# Designing a minibinder against a TraR/DksA family regulator

The target is a TraR/DksA family transcriptional regulator from Nocardioides, or possibly one domain of it.

Target sequence: MPSDVDAHLARLEAARQAQLATLPQSPVDVVAAAHRGAVVRILEQVRAARQRLRAGTYGECAKCGTWIEPARLELRPWLVTCTACAEG

The site is mostly helical, with a loop alongside, and mixes nonpolar surface with polar and charged side chains. The binder has 75 residues and meets it through helix 1, the following loop and helix 3.

Starting design: SREVREAGQLVARLVRLALASDATEADALRTLRRLQDLLRETEKTDTPVTRAIARILRQGIRIVEEEIRLMRAAR

This is the structural model for those sequences.
């Protein structure tokens, strides 16, 4: 079970790393910058989720400690905060 | 021009919404629909400015479509 989740997160990390490698780093294009920034944020969250899995806290909201809604984790396994604590 | 810059800022905001950590597939689909509607309106007029805005809107559409595909593949 934990190894299945970690394998899934590893695939997601690799996919986002590959995506990021194709995105412009220094354009004045505000749309491209917004895209790259969002991908970086997702990648950071995937990495944090993997660390939390290793530490035994995966699935717990990093802000309030309650369980993150299971349906949200099925769709976005990198989430580290519950709906109430998410700020966008 | 100001109109092109403003279109860029709007599309950038919509991209950030669609790719937000808590965005659902439904949220991303709504954003895609909004971008498609804006493109349809923009294409009613054919000037250098509206062509530039249309290009920006199509850029946003491609980004959000890719994100939706990634959401579906992750399930």
């Amino acid at each position: 079970m934990p190894s299945d989740v970690d394998a899934h997160l590893a695939r997601l990390e690799a996919a986002r790393q590959a995506q990021l490698a194709t995105l412009p780093q220094s354009p004045v294009d505000v749309v491209a910058a917004a895209h790259r920034g969002a991908v970086v944020r997702i990648l950071e969250q995937v990495r944090a989720a993997r660390q939390r899995l290793r530490a035994g806290t995966y699935g717990e909201c990093a802000k309030c400690g309650t369980w993150i809604e299971p349906a949200r984790l099925e769709l976005r396994p990198w989430l580290v905060t519950c709906t109430a604590c998410a700020e966008g | 021009s100001r109109e092109v810059r403003e279109a860029g800022q709007l599309v950038a905001r919509l991209v950030r919404l669609a790719l937000a950590s808590d965005a659902t597939e439904a949220d991303a689909l709504r954003t895609l629909r909004r971008l498609q509607d804006l493109l349809r309106e923009t294409e009613k007029t054919d000037t250098p400015v509206t062509r530039a805005i249309a290009r920006i809107l199509r850029q946003g559409i491609r980004i959000v479509e890719e994100e939706i595909r990634l959401m579906r593949a992750a399930r």

All structures and outcomes here are computed, and none is measured. Every swap is in the binder, and each mutant is made from and compared with the incumbent, the best design so far.

## Helix 1 and its neighbours

Q: What does V15E do, given that binder V15 rests against target A34 and H35?

A: Predicted affinity decreases sharply, and no reliable pose emerges. Glutamate probably puts a charge where the binder must shed water to lie against the target helix.

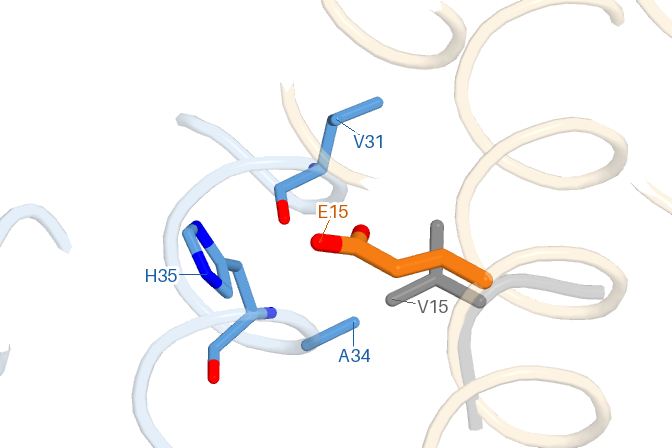
V15E beside target V31, A34 and H35, with the old side chain gray, the new one orange and target residues blue. Each close-up shows one of several predicted models, with close polar atoms joined by dashes; the text follows the consensus of the predictions, so the two can differ.

Q: What about G8L/V15S/E66N? Besides the V15 contacts, binder G8 grazes target V30 and V31, and E66 grazes target Q19 and H35.

A: The decrease in predicted affinity is large, again without a dependable pose. The three swaps cannot be separated, but serine, like glutamate, replaces a nonpolar contact at position 15 with a polar group.

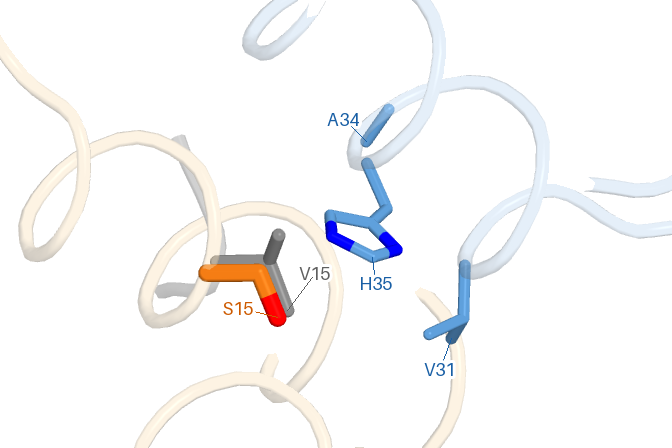
V15S near target V31, A34 and H35.

Q: How does A12W/A23Q/Q59M fare? Binder A12 touches target V30, the A23 backbone hydrogen-bonds to target R76, and Q59 hydrogen-bonds to target D29 while touching V31.

A: Predicted affinity decreases steeply, and the binder cannot be placed with confidence. Tryptophan may be too bulky for alanine's space, though either other swap could contribute.

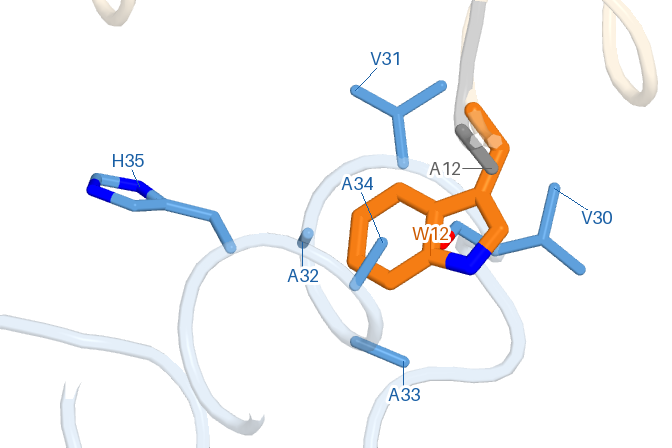
A12W laid onto the earlier design's pose, with target V30 through H35.

Q: What happens with V11Q, where binder V11 sits against target V31?

A: Predicted affinity decreases. Glutamine still reaches V31, so the likely cost is in the kind of contact: a flexible, polar side chain is a poorer partner for valine.

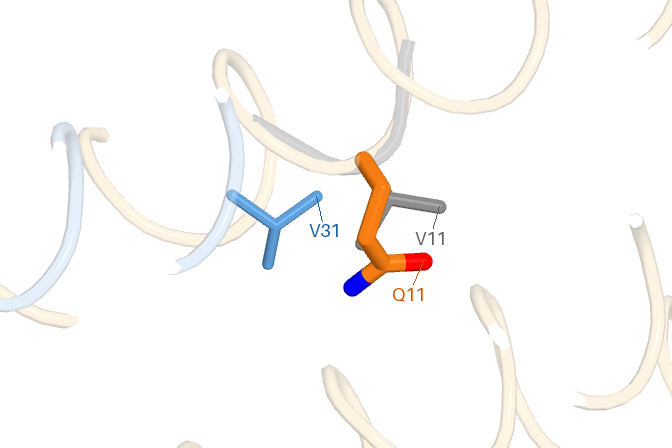
V11Q beside target V31.

## The loop and helix 3

Q: What comes of S21T/D22V? Binder S21 hydrogen-bonds to target Q45, and D22 brushes target R72 and G88.

A: There is a large decrease in predicted affinity, with no trustworthy pose. Both new residues branch close to the backbone, which may disturb the loop's shape. Losing a negative charge near target arginines could also matter.

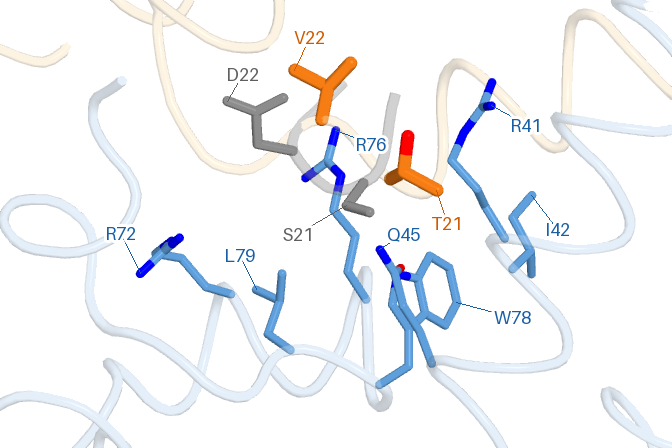
S21T and D22V among target residues including Q45, R72, R76 and W78.

Q: How does Q9L/E67P compare? Binder Q9 only skims target V30, while E67 forms a salt bridge with target R16.

A: Predicted affinity decreases. Binder L9 now leans on target V30 and A12 reaches V31, but P67 holds no steady contact, and the binder A74 backbone loses its hydrogen bond to target H8. Proline removes the salt bridge and may distort helix 3, plausibly outweighing the added packing.

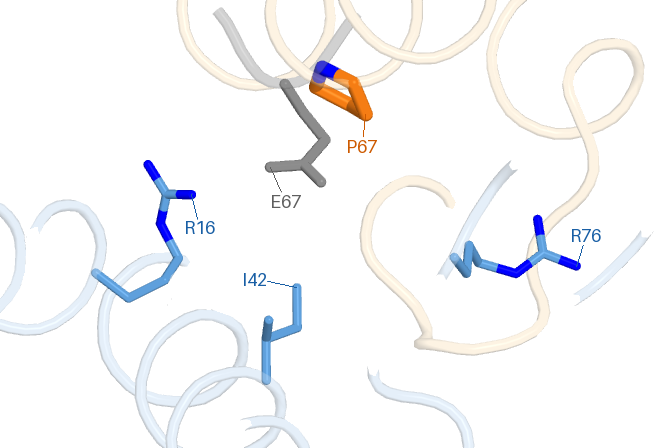
E67P with target R16, I42 and R76.

Q: What does A74M do, where binder A74 has that backbone hydrogen bond to target H8?

A: Predicted affinity increases, and this mutant becomes the incumbent. Methionine lies against target L12 and A15, and the binder S21 backbone gains a hydrogen bond to target W78. The longer side chain probably helps by covering nonpolar surface near the end of helix 3.

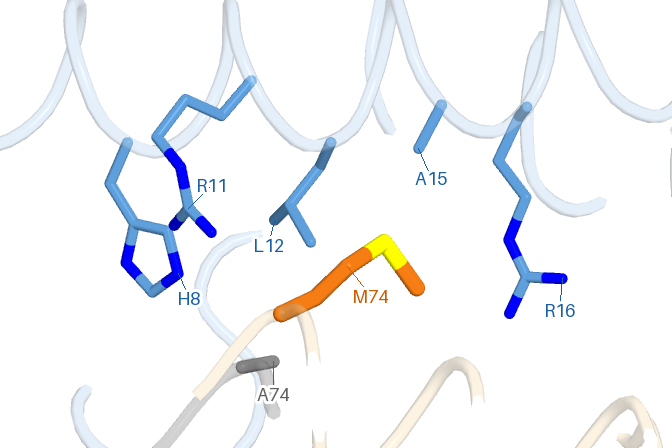
A74M beside target H8, R11, L12, A15 and R16.

Q: What about S21P/M71N? Binder S21 hydrogen-bonds to target Q45 and, through its backbone, to W78; M71 has no lasting target contact.

A: An increase in predicted affinity makes this the incumbent, with M74 retained. Binder P21 keeps the W78 bond and packs against target R41 and Q45, while N71 hydrogen-bonds to target R16. Binder D22 gains contact with target A86 but loses a backbone bond to R76. Proline may steady the loop and asparagine supplies a partner for arginine, but their shares are unknown.

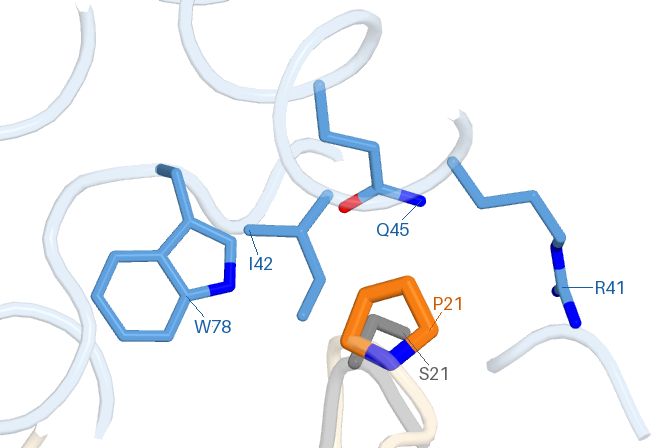
S21P with target R41, I42, Q45 and W78.

Q: How does E67K/L70M/M74A fare? Binder E67 pairs with target R16, and L70 grazes target R16 and Q19. Binder M74 touches target R11, L12 and A15, with a backbone bond to H8.

A: Predicted affinity decreases greatly, leaving no convincing pose. Lysine puts a positive charge opposite target R16, so repulsion is a reasonable suspect, although the swaps are not tested separately.

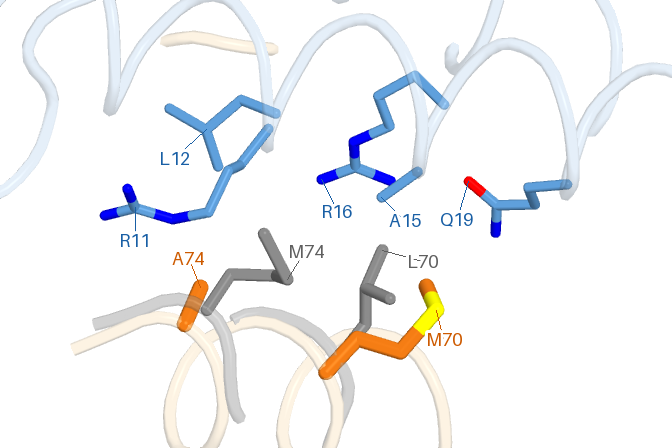
M74A and L70M laid onto the earlier design's pose, with target R11, L12, A15, R16 and Q19.

Q: And Q59V/E67H/M74A? Binder E67 and M74 start with those same contacts, while Q59 bonds to target D29 and touches V31.

A: Predicted affinity increases, and the new incumbent carries V59, H67, P21 and N71, with alanine back at 74. Binder V59 scarcely meets target V31, H67 hydrogen-bonds to target R16, and A74 touches target R11 and L12, bonding to R11 through its backbone. Elsewhere, binder A12 reaches target V31, the D22 backbone regains target R76, and E66 hydrogen-bonds to target Q19.

These scattered gains suggest a slightly different seating that no single swap can claim. They also show that a design can improve while giving up the salt bridge and M74.

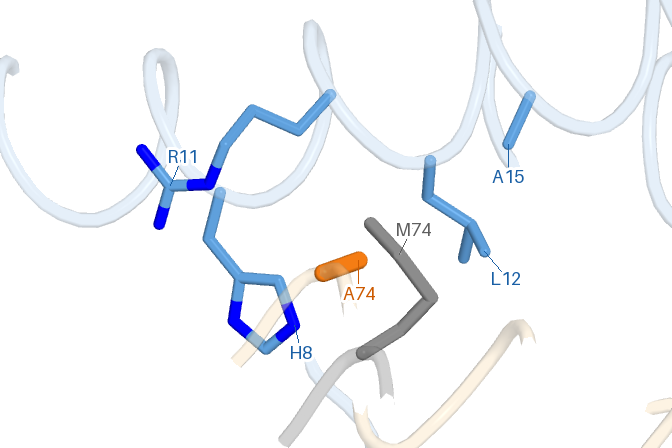
M74A beside target H8, R11, L12 and A15.

Q: What does P21D/E66H do? Binder P21 rests on target Q45 with a backbone bond to W78, and E66 bonds to target Q19.

A: A steep decrease in predicted affinity follows, and the pose is uncertain. Aspartate gives up proline's rigidity, and histidine may not reproduce glutamate's bond to Q19. Either could be responsible.

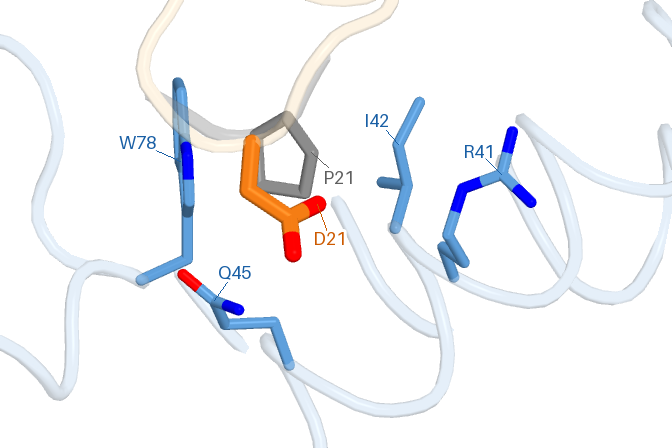
P21D laid onto the earlier design's pose, with target R41, I42, Q45 and W78.

Q: What happens with H67Q, where binder H67 hydrogen-bonds to target R16?

A: Predicted affinity decreases sharply. Glutamine bonds to target Q19 instead, and binder E66 loses its own bond to that residue. Binder L70 loses contact with target R16, and the D22 backbone with target R76. This lone swap suggests that histidine's shape helps organize its neighbours in a way that glutamine's polarity cannot replace.

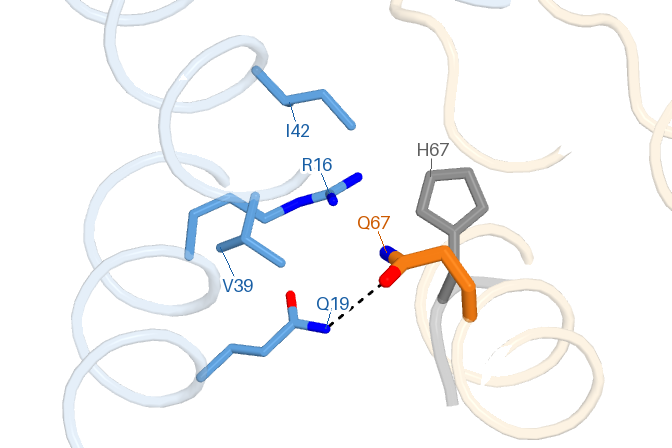
H67Q with target R16, Q19, V39 and I42.

Q: How does P21S/H67E/N71M compare? Binder P21 meets target Q45 and W78, while H67 and N71 both bond to target R16.

A: The decrease in predicted affinity is large. Binder E67 restores the salt bridge, and the S21 and A23 backbones bond to target R76, but M71 finds no steady partner. Binder E66 and L70 lose target Q19, and A74 loses its bond to target R11. This mutant is the starting design plus Q59V, so V59 alone does not account for the incumbent's advantage.

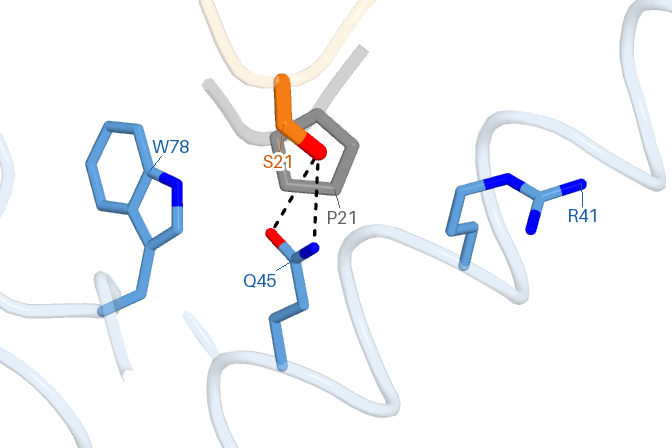
P21S near target R41, Q45 and W78.

## Helices 1 and 3 together

Q: What about A12S/H67T? Binder A12 lies against target V30 and V31, and H67 bonds to target R16.

A: Predicted affinity decreases heavily. Binder S12 keeps both contacts and adds a hydrogen bond to the target V30 backbone, but T67 has no stable contact. Binder E66 loses its bond to target Q19, and A74 leaves target R11. Threonine may be too short to stand in for histidine; serine's own effect is unresolved.

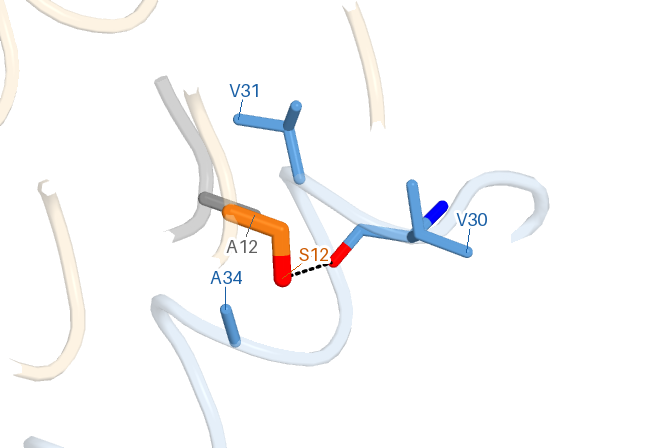
A12S beside target V30, V31 and A34.

Q: What comes of L19W/R75Y? Binder L19 packs against target A38 and I42, and R75 skims target H8 and R11.

A: Predicted affinity shows a large decrease. Binder W19 adds target H35 and V39 to leucine's contacts, and Y75 touches target L75. However, binder H67 and A74 lose their bonds to target R16 and R11, and L70 leaves target Q19. The bulkier side chains may push helix 3 out of position.

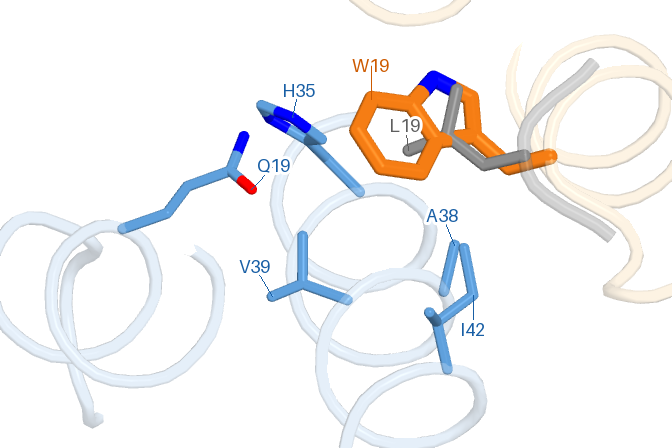
L19W with target Q19, H35, A38, V39 and I42.

Q: How does L19F/N71A fare, with binder L19 on target A38 and I42 and N71 bonded to target R16?

A: Predicted affinity decreases substantially. Binder F19 adds contact with target H35, but A71 only grazes target R16, and binder R16 loses target A34. The ring may crowd helix 1, or the missing hydrogen bond may be the main cost.

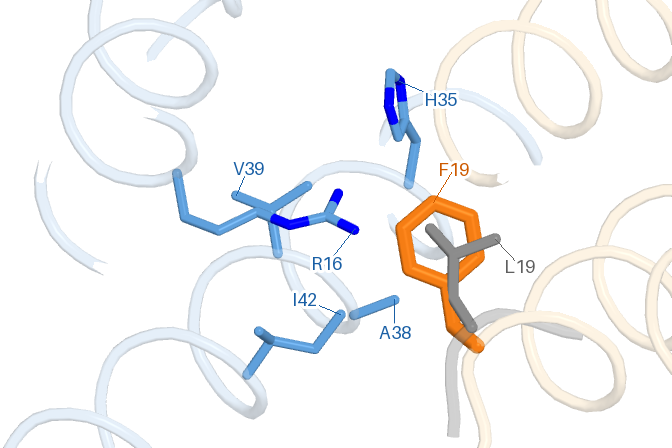
L19F with target R16, H35, A38, V39 and I42.

## What the target wants from a binder

The best design is the starting sequence with S21P/Q59V/E67H/M71N. Its predicted affinity is far higher than at the start, and its interface is modelled with confidence.

Final design: SREVREAGQLVARLVRLALAPDATEADALRTLRRLQDLLRETEKTDTPVTRAIARILRVGIRIVEEHIRLNRAAR

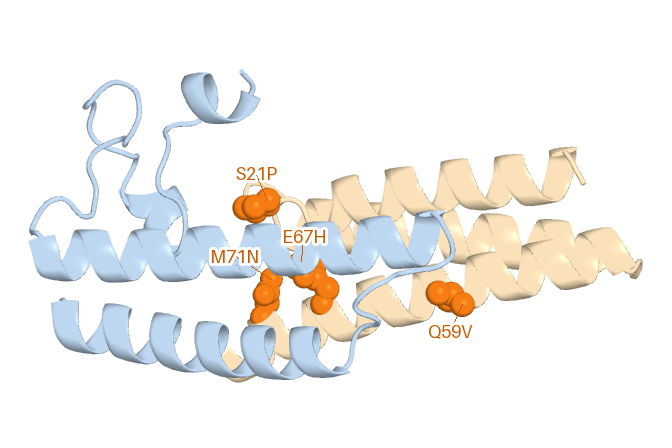
The whole final complex, with the target pale blue, the binder pale orange and side chains that differ from the start as orange spheres.

On helix 1, the predictions favor compact nonpolar side chains: binder V11 and A12 against target V30 and V31, V15 against target A34, and L19 against target A38 and I42. In the loop, they favor designs with binder P21 against target Q45, and backbone bonds from P21 and D22 to target W78 and R76.

On helix 3, they favor a polar network, with binder H67 and N71 bonding to target R16 and E66 to target Q19. Around it, binder I63 rests on target H35, L70 on target R16 and Q19, and A74 on target R11 and L12. Histidine at 67 has the most direct support, while methionine at 74 helps in an earlier setting but is dispensable.

The predictions argue against glutamine at binder positions 11 and 67 and glutamate at 15. With less certainty, because other swaps come along, they disfavor aromatic rings at 12 and 19, and proline, lysine or threonine at 67. Extra local contacts are a poor guide when they come at the expense of the network around target R16 and Q19.